Designing a minibinder against a nitrogen fixation protein from Pelagibaculum spongiae

An arginine on a surface loop is the landmark of this site on the Pelagibaculum spongiae nitrogen fixation protein. Around it lie leucine and proline side chains, several acidic residues and a glycine-rich turn leading into a helix. The structures here are all models, and every effect on binding is a prediction drawn from them, not a measurement.

Target sequence: MKANKVKIAISSLNGQIVTGQPGRCPKFIVFTVENRKIMSEKIIELTEDQLLSVAEQDQPHPLDGVSVLIASGVGEGFVAKMAKREIKALATSLTGPRIAAQCYLSDTLPLKAARKSKSK

Starting binder, 70 residues: DNSRKLLYAVSMLWEKMDGEGIFQKFLDGELPFDEKKLKKLFIKYSGKYDDKMFKMFVKIVRADIKADQQ

This is the structural model for those sequences.
């Protein structure tokens, strides 16, 4: 059965612009999408222990059910960590959270390469 | 509550430091993960010392670095 409902999380420290380093970000704007249309948005705030870099992999999480996470930058380790939660982590040069979500849905989201996590 | 305000303050501090390349310096080994040096950096960027804020800062920085490694 194909799911027509998708949730897109945007890391946004101040709730207004897309911010980087989503693993340490305590605030996400979450868009609920049905049939490629944004139906609603809400703010999800994380506690210290719920930060994506800190949270235990096998515990319930406030961002469970999110399929895509968009930030202004992501590391390769973070991308791999999110893939284990079935979340696709993407980095974009766009600064508007709603515009970024809309561009993702129309396959026009400009993407940035994930940062390499290892020193040589 | 005060814990939430502290978390946002730490997050903004670390975002500022990362924007000035401090995170990459930790990854490259140019800056050791040493509590004494971390405290100096913390005070430099926050302008003051707060034990609860510093302990949270260290925890988040350590987790962020570990998450960027395999």
């Amino acid at each position: 059965m194909k799911a027509n409902k998708v949730k897109i999380a945007i890391s946004s420290l101040n709730g207004q612009i897309v911010t980087g380093q989503p693993g340490r970000c305590p605030k996400f704007i979450v868009f609920t999408v049905e049939n490629r249309k944004i139906m609603s948005e809400k703010i999800i705030e994380l506690t210290e222990d719920q930060l994506l870099s800190v949270a235990e992999q096998d515990q319930p999480h406030p961002l469970d059910g999110v399929s895509v996470l968009i930030a202004s930058g992501v590391g390769e380790g973070f991308v791999a960590k999110m893939a284990k939660r079935e979340i696709k982590a993407l980095a974009t040069s766009l600064t508007g959270p709603r515009i970024a979500a809309q561009c993702y849905l129309s396959d026009t989201l400009p993407l940035k390469a994930a940062r390499k996590s290892k020193s040589k | 509550d005060n814990s939430r305000k502290l978390l946002y303050a730490v997050s903004m501090l670390w975002e500022k430091m990362d924007g000035e390349g401090i995170f990459q310096k930790f990854l490259d080994g140019e800056l050791p993960f040493d509590e004494k040096k971390l405290k100096k950096l913390f005070i430099k960027y926050s302008g003051k010392y707060d034990d609860k804020m510093f302990k949270m800062f260290v925890k988040i920085v350590r987790a962020d670095i570990k998450a960027d490694q395999q």

The binder meets the site with helices 1 and 4. Its Glu15, Asp18 and Asp64 form salt bridges with that arginine, target Arg24. Helix 1 also covers target Leu13 and Pro26, while helix 4 runs past target Glu48, Leu51 and Ser53. Each candidate is built on and compared with the baseline, the best design so far, which is initially the starting binder.

Candidate 1. Taken as a pair, Asp28→Leu + Ile60→Phe appear in modeling to disfavor binding strongly. In the baseline, Asp28 on helix 2 has no lasting contact with the target, whereas Ile60 on helix 4 rests against target Leu51. The variant cannot be placed reliably. A rigid ring may fit poorly where the branched isoleucine sits, though the loss of charge at position 28 could also contribute.

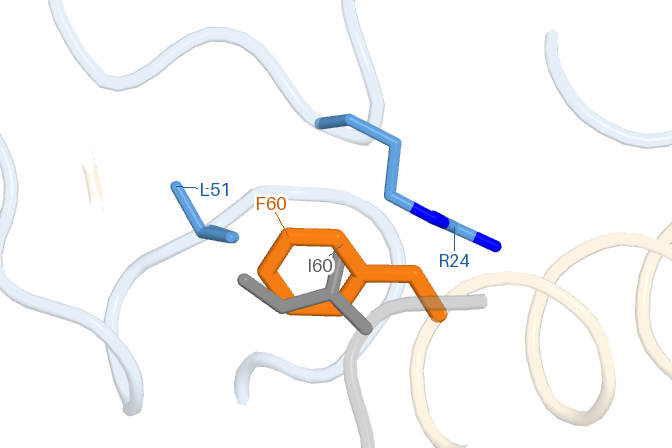
Ile60→Phe beside target Arg24 and Leu51, with the old side chain in gray, the new one in orange and target residues in blue. These views use one predicted model apiece and draw its polar contacts as dashes; a bond that most other predictions lack is treated as absent in the text.

Candidate 2. Introduce Leu7→Tyr + Glu15→Ala and the prediction is a steep decline in binding. Both positions are on helix 1, where Leu7 nestles against target Pro26, Thr47 and Glu48 and Glu15 pairs with target Arg24. No trustworthy complex emerges. Tyrosine may crowd the leucine's niche, and alanine cannot form a salt bridge, so either edit could be responsible.

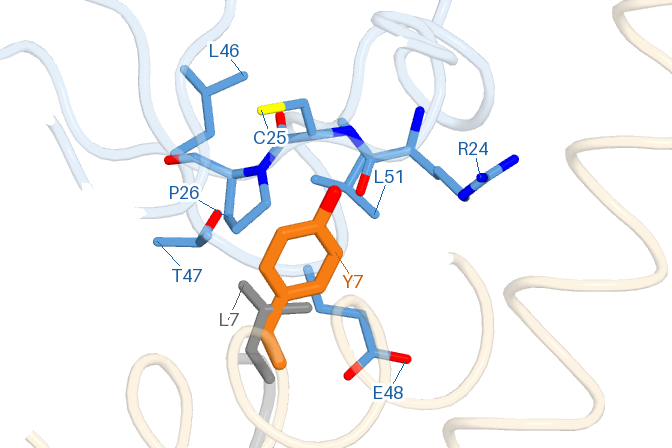
Leu7→Tyr, laid onto the baseline pose, near target Pro26, Thr47, Glu48 and Leu51.

Candidate 3. Flagging Glu15→Lys + Asp18→Thr: predicted to be far looser than the baseline. Both acids pair with target Arg24, and Asp18 also hydrogen-bonds to target Gln21. The variant's position on the target is uncertain. Removing these carboxylates and putting a positive charge near the arginine plausibly turns attraction into repulsion.

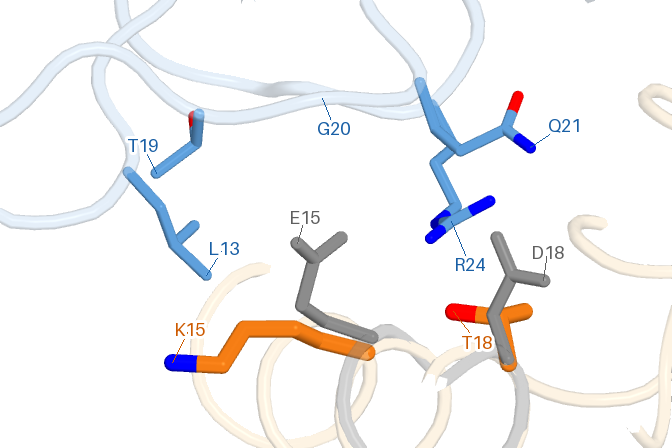
Glu15→Lys + Asp18→Thr, laid onto the baseline pose, near target Leu13, Gln21 and Arg24.

Candidate 4. The expected effect of Arg4→Ile + Glu15→Asp on affinity is detrimental. Arg4, near the start of helix 1, forms a salt bridge with Glu45 on a target strand, which isoleucine cannot do. Aspartate keeps the charge of Glu15 but shortens its reach by one carbon. With no dependable pose for the variant, either loss remains a possible cause.

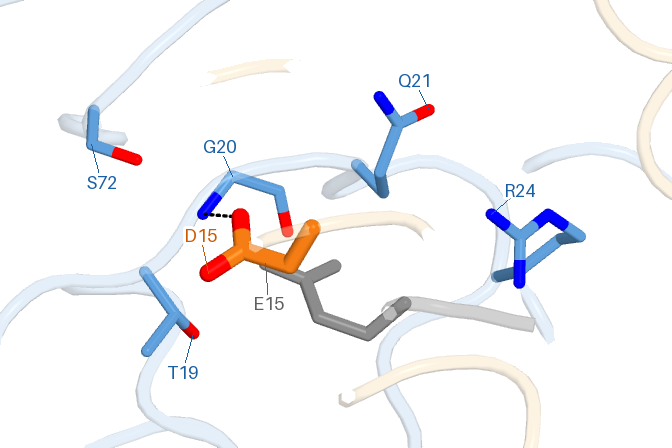
Glu15→Asp near target Thr19, Gln21 and Arg24.

Candidate 5. The Tyr8→Lys + Gln69→Leu variant's affinity is estimated to be much lower than the baseline's. Tyr8 on helix 1 lies against target Leu13, Pro26 and Lys27 and hydrogen-bonds to target Glu45. Gln69, at the end of helix 4, only grazes target Ser117. The model finds no convincing arrangement, and the likelier cause is the loss of tyrosine's broad ring and hydroxyl.

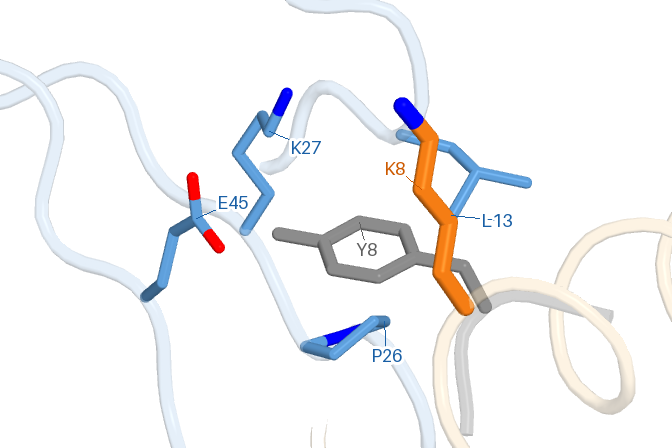
Tyr8→Lys among target Leu13, Pro26, Lys27 and Glu45.

Candidate 6. Taken together, Arg4→Tyr + Tyr8→Val appear to weigh heavily against predicted binding. The pair removes both the salt bridge and the hydrogen bond to target Glu45, and the variant has no reliable placement. Valine is probably too small to cover the patch under Tyr8, and a tyrosine one helical turn away does not seem to compensate.

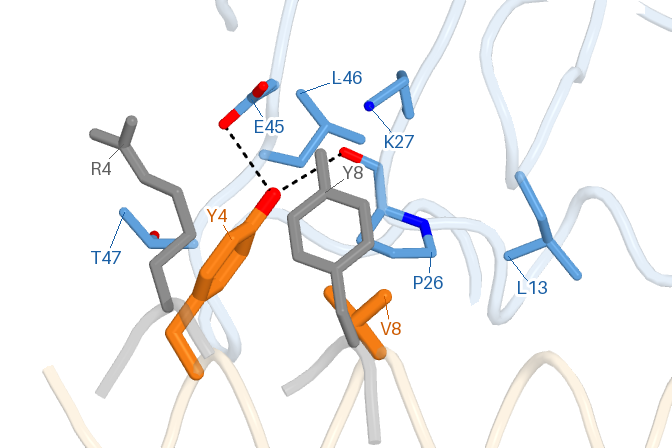
Arg4→Tyr + Tyr8→Val near target Leu13, Pro26, Lys27 and Glu45.

Candidate 7. Introduce Ala67→Met + Asp68→Glu and the model gives a large improvement in binding. Near the end of helix 4, Ala67 touches only target Ser53, while Asp68 lies against target Gly75 and makes a backbone hydrogen bond with target Ser117. Met67 keeps Ser53 and extends to target Gly77, Phe78 and Lys81. Glu68 keeps the old contacts and adds hydrogen bonds to Ser117 and to the backbone of target Glu76, Gly77 and Phe78. Exposed backbone amides at the start of a helix suit a carboxylate, and glutamate seems long enough to reach them while methionine covers the adjacent surface. Their separate contributions are unknown, and both enter the baseline.

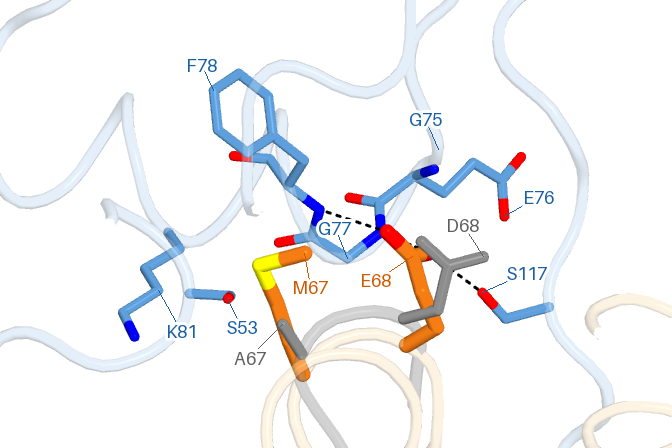
Ala67→Met + Asp68→Glu beside target Ser53, Gly75, Glu76, Gly77, Phe78, Lys81 and Ser117.

Candidate 8. Flagging Trp14→Met + Lys59→Arg: expected to be tighter than the baseline. Met14 on helix 1 leans on target Arg24 as tryptophan did, and Arg59 on helix 4 keeps lysine's salt bridges to target Glu48 and Asp49. Elsewhere, binder Phe23 now meets Arg24 and binder Ile60 meets Glu48. In exchange, binder Ala63 leaves target Ser53, and hydrogen bonds from binder Asp28 to target Lys118 and binder Glu68 to target Glu76 lapse. The flexible methionine may ease packing around Arg24, or arginine's broad charged group may better suit the acids. Both edits are carried forward.

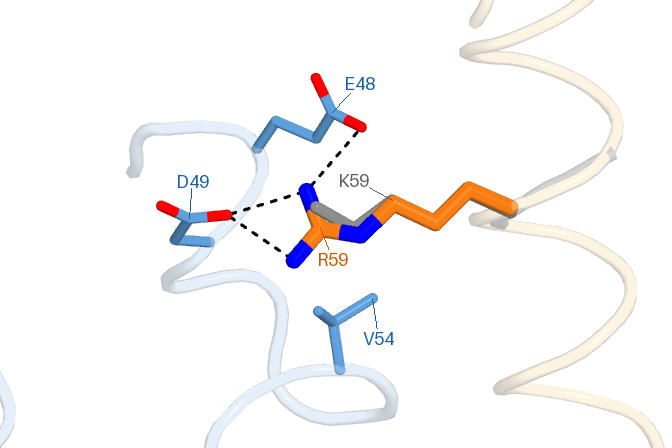
Lys59→Arg near target Glu48, Asp49 and Val54.

Candidate 9. The predicted effect of Ser11→Asp + Phe23→Tyr on affinity is severely detrimental. Ser11 on helix 1 sits against target Leu13 and Pro26, and Phe23 on helix 2 lies against target Arg24. The variant does not settle into a credible complex. Burying a charge against nonpolar side chains is probably costly, although the added hydroxyl at position 23 may also interfere.

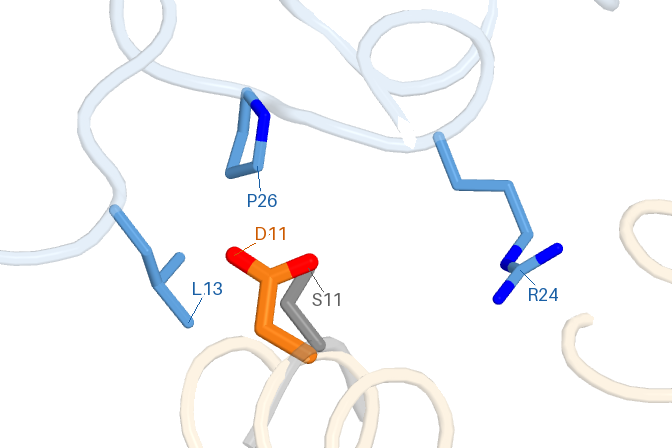
Ser11→Asp, laid onto the baseline pose, near target Leu13, Arg24 and Pro26.

Candidate 10. The affinity of Leu7→Met + Gln69→Asn is estimated to fall below the baseline's. Met7 retains leucine's contacts and also reaches target Leu51, while position 69 remains marginal, brushing target Lys118 instead of Ser117 and Ser119. However, binder Ser11 and Glu15 lose target Leu13, and binder Ile60 loses target Glu48. As with tyrosine earlier, a longer side chain at position 7 may disturb the seating of helix 1.

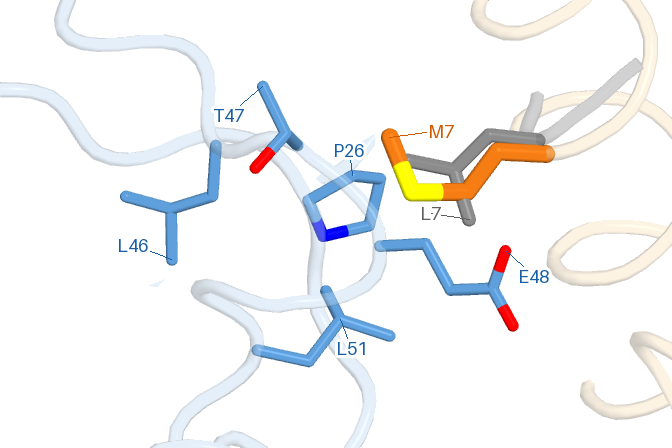
Leu7→Met among target Pro26, Thr47, Glu48 and Leu51.

Candidate 11. Taken as a pair, the binder edits Leu13→Ile + Val58→Ala appear to favor binding in the model. Neither position, on helices 1 and 4 respectively, makes sustained contact with the target before or after, so the contacts do not explain the gain. An effect on the binder's own packing is possible. Both edits join the baseline.

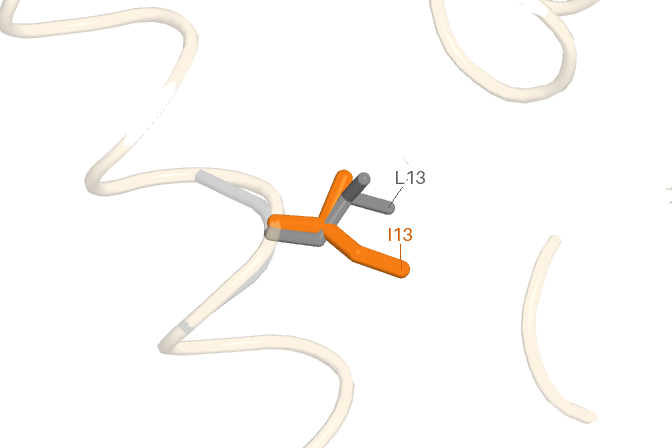
Leu13→Ile in the binder, with no target residue close enough to be drawn.

Candidate 12. Introduce Leu27→Ser + Asp64→Asn and predicted binding drops sharply. Leu27 on helix 2 only skims target Lys118, but Asp64 on helix 4 touches target Ser53 and forms a salt bridge with target Arg24. The variant's binding mode is unresolved. Asparagine keeps the size without the charge, which may weaken the hold on Arg24, while serine could loosen the binder's own fold.

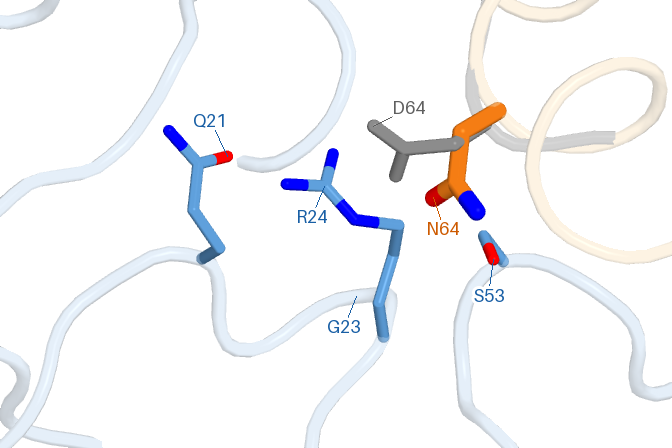
Asp64→Asn, laid onto the baseline pose, near target Gln21, Arg24 and Ser53.

Candidate 13. Flagging Tyr8→Leu + Asp64→Glu: modeled as looser than the baseline. Leu8 gives up target Pro26, Lys27 and the hydrogen bond to Glu45, and has only glancing contact with target Leu13. Binder Ser11 and Met12 also lose Leu13, and binder Leu7 loses target Glu48. Glu64 keeps the Arg24 salt bridge but leaves target Ser53. The losses cluster on helix 1, suggesting again that tyrosine's ring and hydroxyl matter, though Glu64 may share the cost.

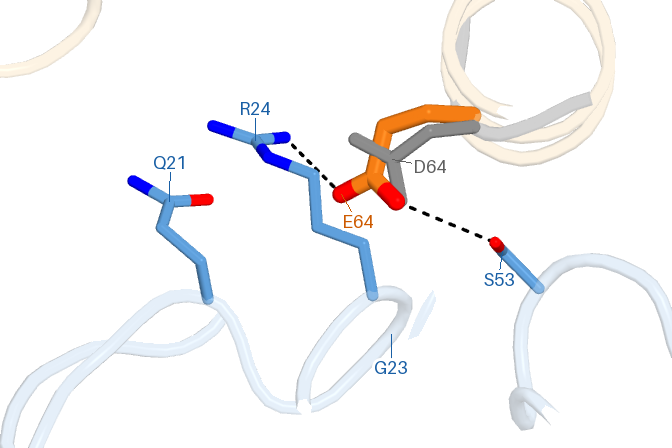
Asp64→Glu near target Gln21, Arg24 and Ser53.

Candidate 14. The computed effect of Asp64→Glu + Glu68→Arg on affinity is strongly detrimental. In the baseline, Glu68 hydrogen-bonds to target Ser117 and the backbone of target Gly77 and Phe78. The variant yields no reliable pose. Arginine's side chain cannot accept hydrogen bonds from those amides, and its charge is ill suited to the start of a helix. Since Glu64 kept its salt bridge in candidate 13, Arg68 is the stronger suspect.

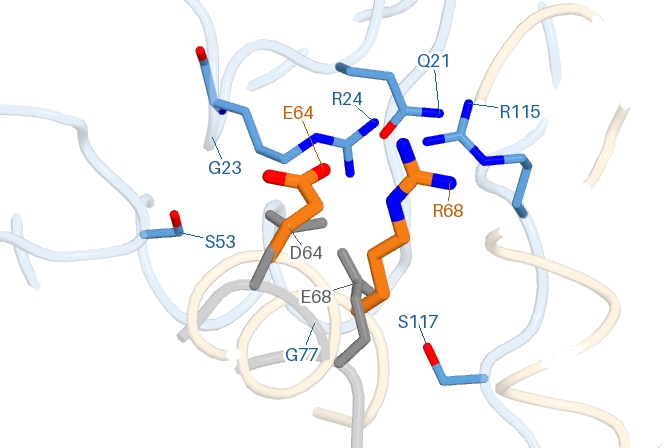
Asp64→Glu + Glu68→Arg, laid onto the baseline pose, near target Arg24, Ser53, Gly77, Arg115 and Ser117.

Candidate 15. Affinity with Arg59→Ala + Ile60→Tyr is estimated to be far below the baseline's. Ala59 loses the salt bridges to target Glu48 and Asp49. Tyr60 keeps isoleucine's contacts with target Arg24, Glu48 and Leu51 and adds a hydrogen bond to Glu48. Helix 1 rearranges its contacts: Ser11, Glu15 and Asp18 gain interactions with target Arg24, Thr19 and Gln21 respectively, while Arg4, Leu7 and Glu15 lose packing against target Glu45, Thr47 and Leu13. The new hydrogen bonds apparently cannot offset the missing charge, the bulk of a ring at position 60, or both.

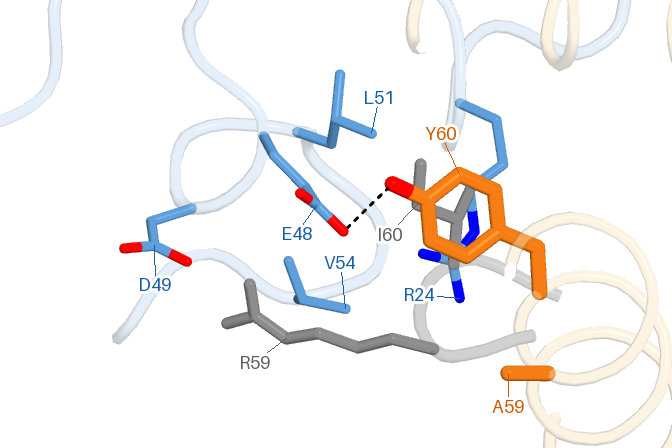
Arg59→Ala + Ile60→Tyr near target Arg24, Glu48, Asp49 and Leu51.

Candidate 16. Taken together, Glu15→Asp + Leu27→Phe appear to weaken predicted binding. By this stage Glu15 rests on target Leu13 rather than pairing with Arg24, and Asp15 keeps that contact. Phe27 is as peripheral to target Lys118 as leucine was. Binder Ser11 does lose target Leu13, hinting at a small displacement of helix 1, but the contacts otherwise explain little.

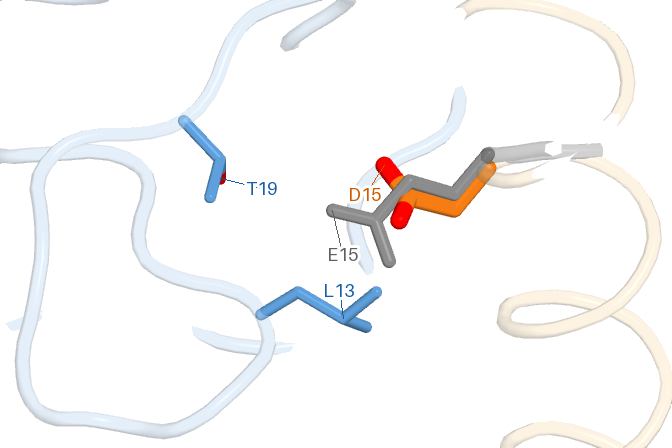
Glu15→Asp beside target Leu13 and Thr19.

The best design overall is candidate 11, which carries Leu13→Ile + Trp14→Met + Val58→Ala + Lys59→Arg + Ala67→Met + Asp68→Glu. Its interface is modeled with confidence, and it is predicted to bind far better than the starting binder.

Final sequence: DNSRKLLYAVSMIMEKMDGEGIFQKFLDGELPFDEKKLKKLFIKYSGKYDDKMFKMFARIVRADIKMEQQ

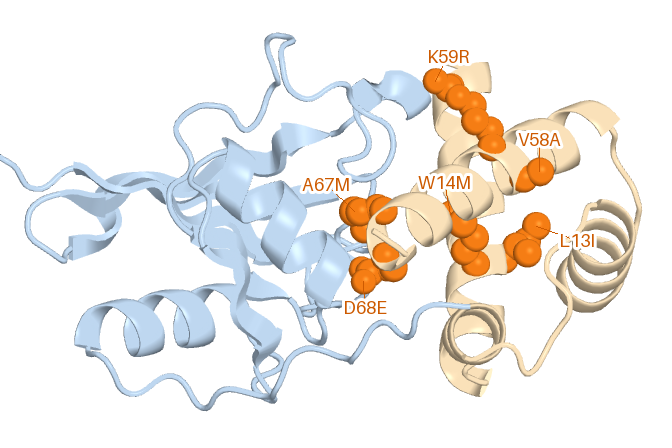
The final complex, with the target in pale blue, the binder in pale orange and side chains that differ from the start as orange spheres.

The predictions favor a binder that surrounds target Arg24 with acids at positions 18 and 64 and nonpolar side chains such as Met14, Phe23 and Ile60. They also favor positive charges, Arg4 facing target Glu45 and Arg59 facing target Glu48 and Asp49. Over target Leu13 and Pro26, the preferred set is Leu7, Tyr8, a small uncharged Ser11 and the full length of Glu15. The largest predicted gain comes from methionine at 67 beside target Phe78 together with glutamate at 68 against the backbone of target Gly77 and Phe78.

The predictions argue against replacing Tyr8 or Glu15, lengthening Leu7, putting a ring at 60 or a charge at 11, altering Asp64, and removing or reversing the charges at 4, 18, 59 and 68. Because every edit comes paired with another, these preferences are inferences about individual positions, firmest where several candidates agree.